Engineer: The target is the RNA-binding protein KhpA, from the Terrabacteria group.

Target sequence: MGNFEALIQNLIQPLLSFPQELEVLNLGESDGFYTYCAKVSEADLGRVIGKNGHIAQAIRTILYAMASKEGVKVRLNIESK

Starting nanobody, numbered sequentially: QVQLQESGGGLVQAGGSLRLSCAASGSVSGILVMGWYRQAPGKQRELVAAILSSGYTMYANSVKGRFTISRDNAANTVYLQMNSLKPEDTAVYYCNVWILRSSGRLEQYWGQGTQVTVSS

Backbone model:
Amino acid sequence: MGNFEALIQNLIQPLLSFPQELEVLNLGESDGFYTYCAKVSEADLGRVIGKNGHIAQAIRTILYAMASKEGVKVRLNIESK
Amino acid sequence: QVQLQESGGGLVQAGGSLRLSCAASGSVSGILVMGWYRQAPGKQRELVAAILSSGYTMYANSVKGRFTISRDNAANTVYLQMNSLKPEDTAVYYCNVWILRSSGRLEQYWGQGTQVTVSS
């Protein structure tokens, strides 16, 4: 079973002004989904979400596609610290 | 529009090596992920290796220690060095690229594929 913390970190980190504040939490499996939470500085949240959520959706699209190729369902929540 | 051109496939004996290349051309600004997938007859396409713009690499468990992915950012080219090849590695190998446009639109591109055949 793949652990996607590092993939999430590497997709988000280049977007951040404060990459040292990035924290990716593996919240575990429930009902066949592995849930992750990426916490970013408050100053970076808007950039990671993007206008109309487009950046967050792009991050999720890549993550879900790669997880699906390993047969894994994932969820990603993006929050400020 | 992006074009992906794979090269380096072929027939090789078990234990041998091949190096695949995939050159991306066209509107290539914003590449986030370059990678290799493979599909054997009767099987689903599977991830082999990927490299992110950060330099982070991922490998399928079946190829770890034998395959190495790398990229030349100036040439927008990704390579897959395949060592210690096994008959189980026989497949069509596809180059794959994810691009995030300045508009926020995410695009995915696939190459046409290159055949790798490993004889016992």

Analyst: All structures and binding effects here are computed predictions, not laboratory measurements.

Engineer: The first round changes the binder's Leu52 to Phe and Ser54 to Asn. What happens?

Analyst: It scores below the starting design, which remains the baseline. In that design, CDR2's Leu52 rests against the target's helical Leu7, Asn10 and Leu11, and Ser54 hydrogen-bonds to Asn10. The variant has no reliable placement, so its contacts cannot explain the drop.

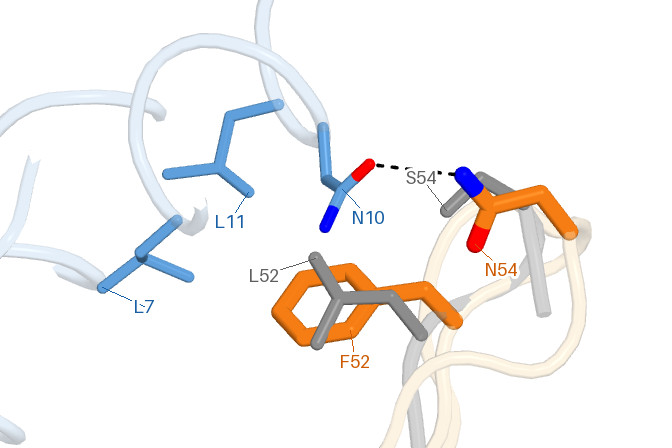
Leu52 to Phe and Ser54 to Asn by the target's Leu7, Asn10 and Leu11, with old side chains gray, new ones orange and target residues blue. Only one of the repeated predictions is pictured each time, with dashes for its possible hydrogen bonds; some don't hold up in repeat predictions, and the text doesn't count them.

Engineer: And Leu52 to Phe with Leu106 to Phe?

Analyst: A predicted loss. CDR3's Leu106 lies against the target's Ala58, Thr61 and Ile62. Two bulkier rings may fit poorly together, but the docking is uncertain.

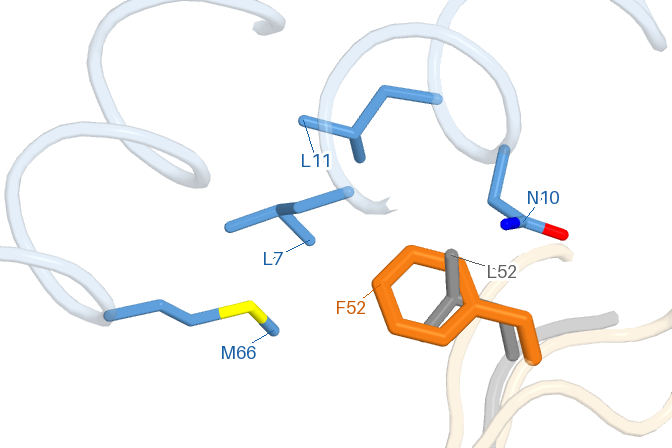
Leu52 to Phe near the target's Leu7, Asn10, Leu11 and Met66.

Engineer: What about Leu32 to Arg, Leu52 to Thr, Tyr56 to Asp and Gly104 to Pro?

Analyst: That is inferior by the score, with no dependable pose. Binder positions 32 and 104 only graze the target, but Leu52 and Tyr56 both cover its Leu7. Smaller, polar side chains probably shield that greasy surface poorly.

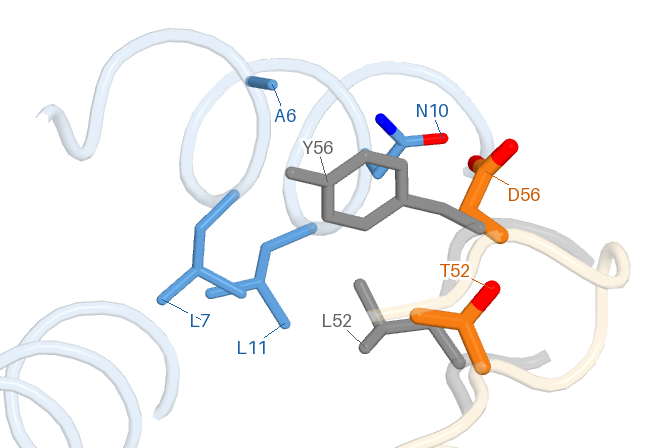
Leu52 to Thr and Tyr56 to Asp, overlaid on the earlier pose by the target's Ala6, Leu7, Asn10 and Leu11.

Engineer: Next come Val33 to Ile, Ser54 to Asp, Tyr56 to Leu and Trp98 to Leu.

Analyst: They are predicted to diminish binding, and the placement is doubtful. In the baseline, Val33 meets the target's Met66, and Trp98 spans its Thr61, Ile62 and Ala65. Losing two broad aromatic faces may be the cost.

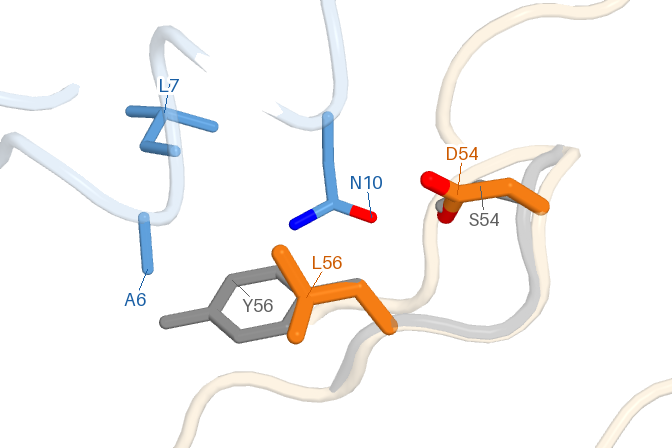
Tyr56 to Leu and Ser54 to Asp, superimposed on the earlier pose near the target's Ala6, Leu7 and Asn10.

Engineer: Val33 to Asp, Trp98 to Phe, Leu100 to Arg and Leu106 to Val?

Analyst: This scores below the baseline and finds no convincing pose. It puts charges where the binder meets the target's Met66 and brushes Ile55, while shrinking two CDR3 contact residues. Any of these could hurt.

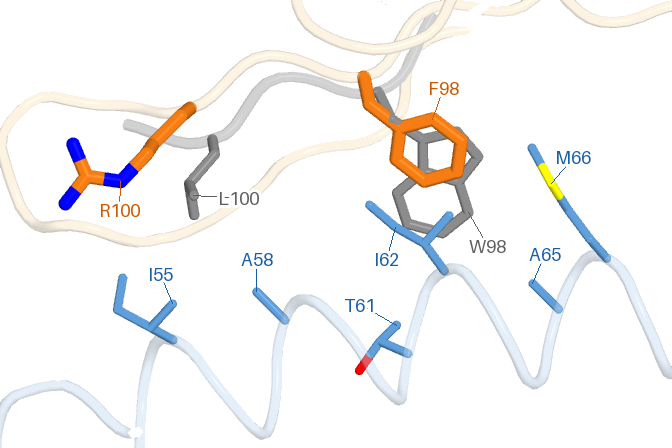
Leu100 to Arg and Trp98 to Phe, overlaid on the earlier pose along the target's Ile55, Ala58, Ile62 and Met66.

Engineer: How about Leu32 to Tyr, Leu52 to Phe, Ser54 to Asn and Tyr56 to Trp?

Analyst: A predicted gain, and all four enter the baseline. In CDR1, Leu32 only skimmed the target's Ile62, whereas Tyr32 leans on its Leu11 and hydrogen-bonds to that residue's backbone. Phe52, Asn54 and Trp56 keep their predecessors' partners, and the binder's Ala60 reaches the target's Lys69. Since Phe52 with Asn54 lost in the first round, Tyr32, Trp56 or both apparently make the difference.

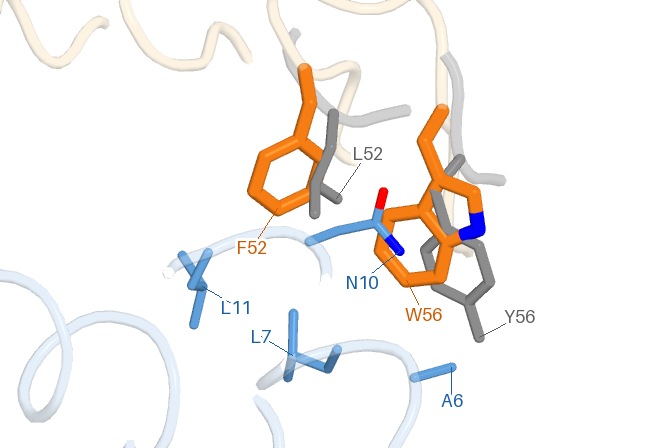
Leu52 to Phe and Tyr56 to Trp beside the target's Ala6, Leu7, Asn10 and Leu11.

Engineer: From there, Tyr32 to Phe, Trp56 to Lys, Trp98 to Val and Leu106 to Ile?

Analyst: A large predicted loss, without a trustworthy pose. Phe lacks the hydroxyl suited to bonding with the target's Leu11 backbone, and both tryptophan faces leave its helices. Their individual costs cannot be separated.

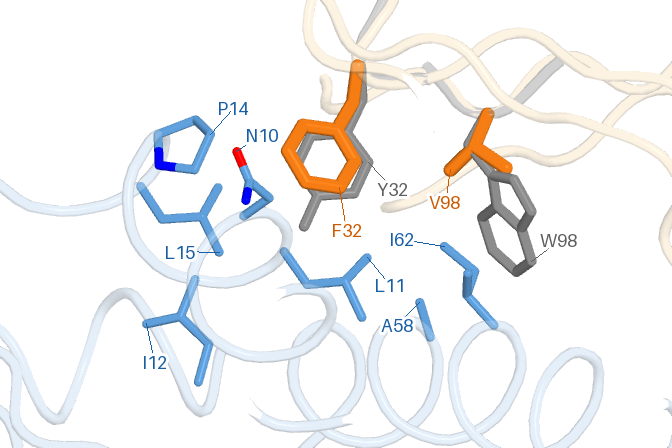
Tyr32 to Phe and Trp98 to Val, placed on the earlier pose near the target's Leu11, Pro14, Ala58 and Ile62.

Engineer: Tyr32 to Thr, Phe52 to Ile, Leu100 to Ile and Ser103 to Pro?

Analyst: These score far below the baseline, and docking is unresolved. Thr is probably too short to replace Tyr32 at the target's Leu11. The binder's Phe52 also covers that residue, Leu100 contacts the target's Leu15, and Ser103 has no consistent partner.

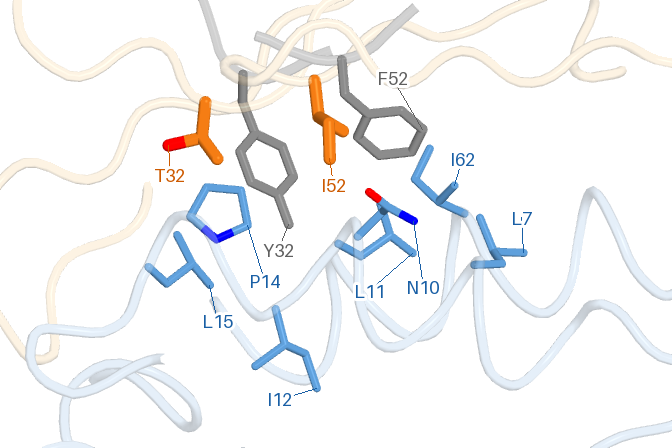
Phe52 to Ile and Tyr32 to Thr around the target's Leu7, Asn10, Leu11 and Pro14.

Engineer: What of Tyr32 to Leu, Trp98 to Tyr and Leu106 to Pro?

Analyst: Far inferior by the score, with no settled placement. Leu cannot supply Tyr32's side-chain hydrogen bond, and the smaller ring and rigid proline may disturb CDR3's fit around the target's Ala58.

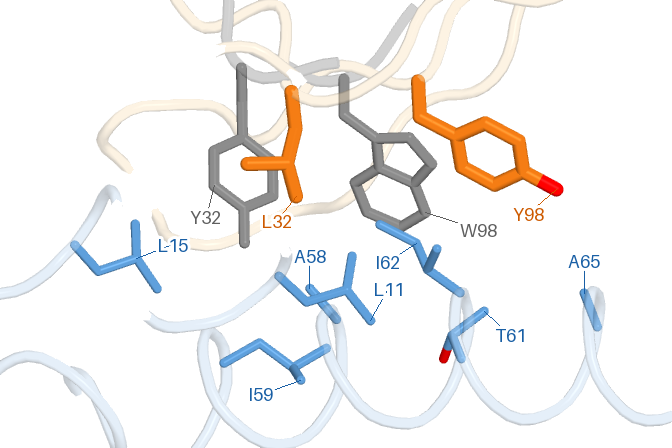
Tyr32 to Leu and Trp98 to Tyr near the target's Leu11, Leu15, Ala58 and Ile62.

Engineer: And Tyr32 to Met with Trp56 to Gln?

Analyst: The pair is predicted to diminish binding sharply, leaving the pose uncertain. Flexible chains likely substitute poorly for rings lying against the target's Leu11 and Leu7.

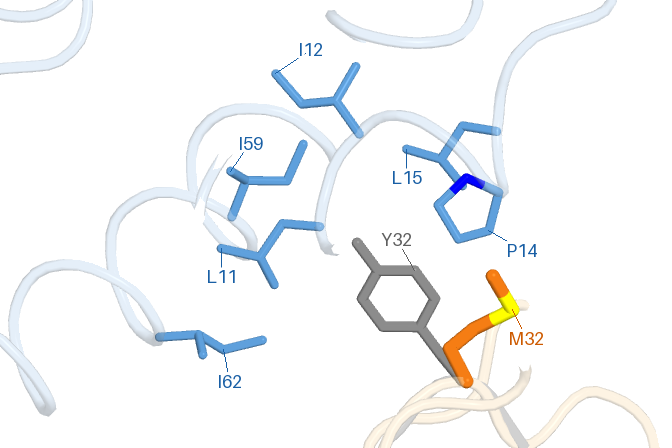
Tyr32 to Met, overlaid on the earlier pose by the target's Leu11, Pro14, Leu15 and Ile62.

Engineer: Trp56 to Leu and Met58 to Leu?

Analyst: A steep predicted loss, again without reliable docking. Trp56 covers the target's Ala6, Leu7 and Asn10, while Met58 bridges its Leu7 and Met66. Both replacements are hydrophobic, so size and shape seem to matter too.

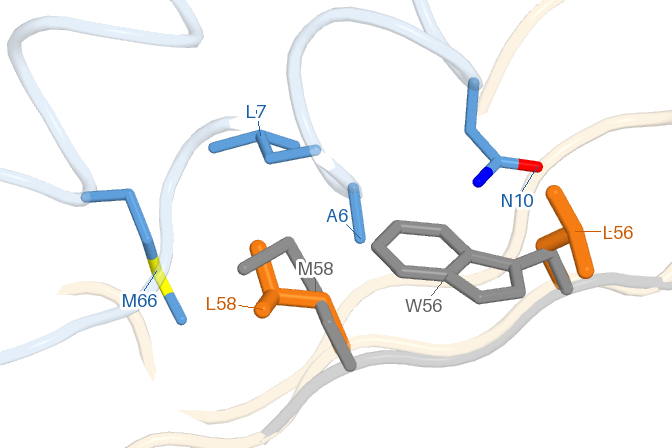
Trp56 to Leu and Met58 to Leu, superimposed on the earlier pose by the target's Ala6, Leu7, Asn10 and Met66.

Engineer: Now Tyr59 to Ala, Gly104 to Asp and Arg105 to Gln?

Analyst: This scores above the baseline and replaces it. Ala59 grazes the target's Met66, where Tyr59 had no steady contact. Gly104 brushed the target's Ile55, while Asp104 meets its Lys51, a plausible charge match. Position 105 loosens its contact with the target's His54. These modest shifts don't identify the cause.

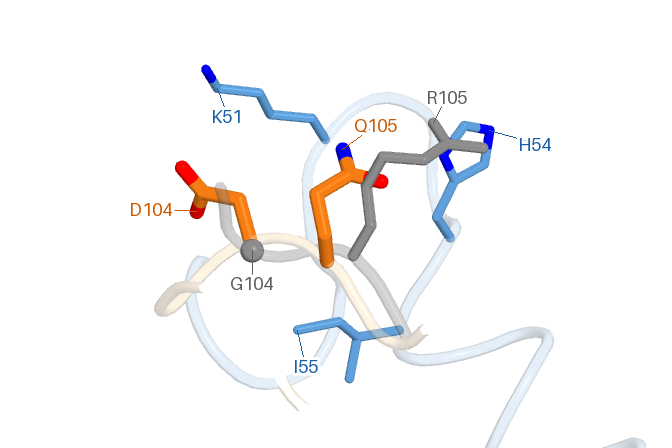
Gly104 to Asp and Arg105 to Gln near the target's Lys51, His54 and Ile55.

Engineer: Asn54 to Thr and Gln105 to Arg?

Analyst: Superior by the score, so both carry forward. Thr54 keeps the hydrogen bond to the target's Asn10 and adds contact with its Pro14, plausibly through the methyl group. Position 105 stays peripheral, making Thr54 the likelier contributor.

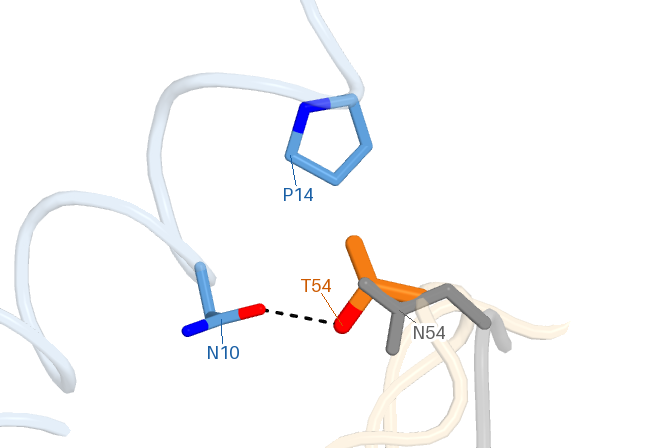
Asn54 to Thr beside the target's Asn10 and Pro14.

Engineer: Tyr32 to Leu with Trp56 to Leu?

Analyst: That falls far below the baseline's score, with no credible pose. Tyr32 by now touches the target's Leu11, Pro14, Leu15 and Ile62. Leucines probably cannot match its reach and hydrogen bond, or Trp56's coverage of the target's Leu7.

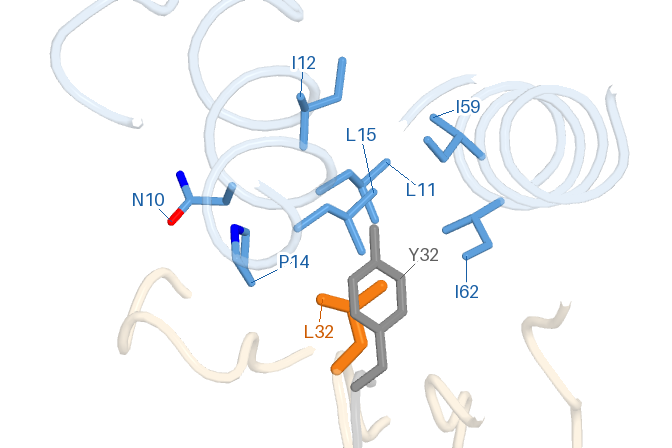
Tyr32 to Leu amid the target's Leu11, Pro14, Leu15 and Ile62.

Engineer: Ser53 to Val and Asp104 to Gly?

Analyst: They are predicted to boost binding, and both join the baseline. Val53 settles against the target's Pro14, which Ser53 only skimmed, a sensible nonpolar match. Position 104 contacts little either way. The binder's Val33 gains the target's Met66, and Leu106 gains its Thr61 and Ile62. Some contacts go, including a salt bridge from the binder's Glu46 to the target's Lys69.

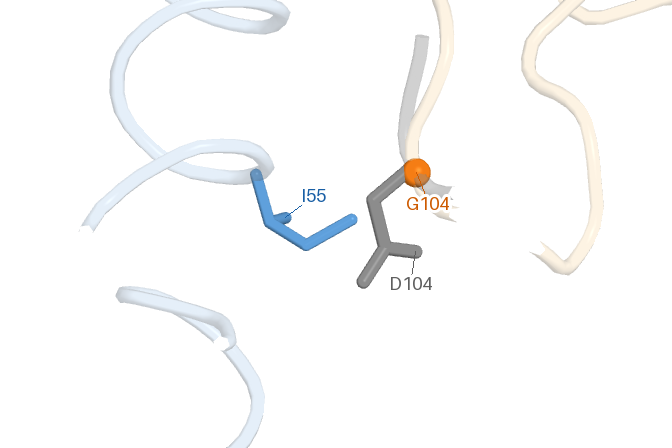
Asp104 to Gly near the target's Ile55, with the old binder overlaid on the new pose.

Engineer: Tyr32 to Thr, Val53 to Tyr, Gly104 to Leu and Leu106 to Val?

Analyst: A large predicted loss. The binder shifts: Thr32 hydrogen-bonds to the target's Lys39, Tyr53 brushes its Glu79, and Leu104 and Val106 meet its Gln20 and Leu25. Former contacts with the target's Asn10, Leu11 and Met66 vanish, and the new ones apparently don't compensate.

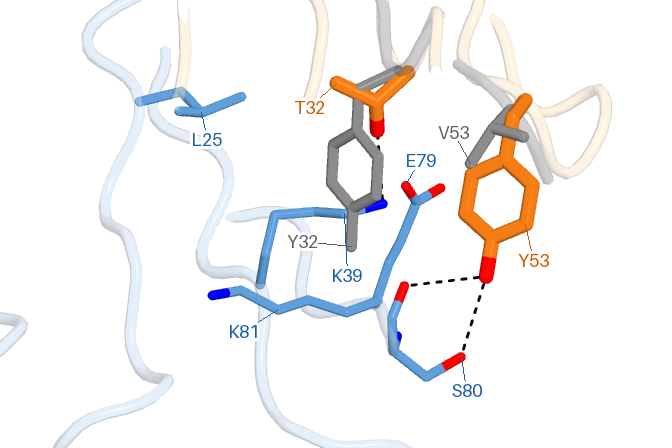
Tyr32 to Thr and Val53 to Tyr near the target's Lys39 and Glu79, with the old binder overlaid on the new pose.

Engineer: Phe52 to Tyr, Thr54 to Val and Trp56 to Gln?

Analyst: Far inferior by the score, and the placement is unreliable. Val cannot make Thr54's hydrogen bond to the target's Asn10, and the other replacements bring polar groups toward its Leu7, probably a poor match.

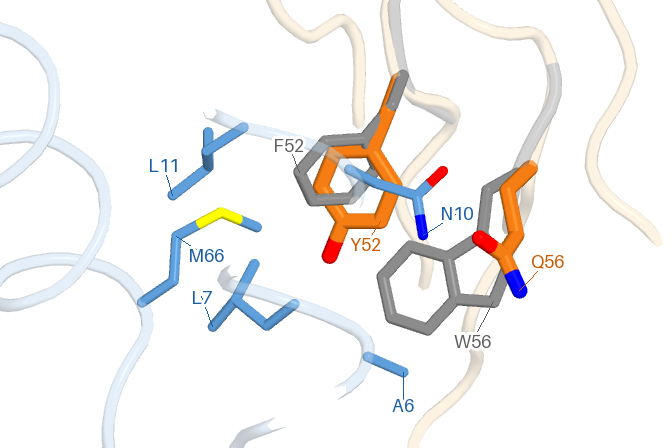
Trp56 to Gln and Phe52 to Tyr, overlaid on the earlier pose near the target's Leu7, Asn10 and Leu11.

Engineer: Which design comes out best?

Analyst: The one from round fifteen, which scores far above the start and has a confidently predicted interface. It carries Leu32 to Tyr, Leu52 to Phe, Ser53 to Val, Ser54 to Thr, Tyr56 to Trp and Tyr59 to Ala.

Final sequence: QVQLQESGGGLVQAGGSLRLSCAASGSVSGIYVMGWYRQAPGKQRELVAAIFVTGWTMAANSVKGRFTISRDNAANTVYLQMNSLKPEDTAVYYCNVWILRSSGRLEQYWGQGTQVTVSS

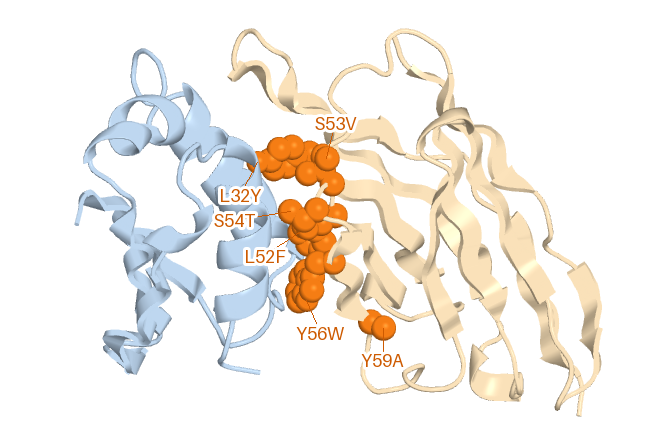
The final complex, with the target pale blue, the binder pale orange and side chains differing from the start as orange spheres.

Engineer: So what does this target want?

Analyst: The predictions favor broad nonpolar coverage of its helices, with well-placed hydrogen bonds. The binder's Tyr32 bonds to the target's Leu11 backbone, while Phe52 and Trp56 cover its Leu7 and Asn10. Compact Val53 and Thr54 fit against the target's Pro14, with Thr54 also bonding to Asn10. The binder's Trp98 and Leu106 cover the target's Thr61 and Ile62, and its nonpolar Val33, Leu47 and Ala50 surround the target's Met66.

Binder positions 104 and 105 look more tolerant. The predictions disfavor shrinking the aromatics at 32, 56 and 98, or putting charges against the hydrophobic patch. Every replacement came in combination, so these preferences remain inferences.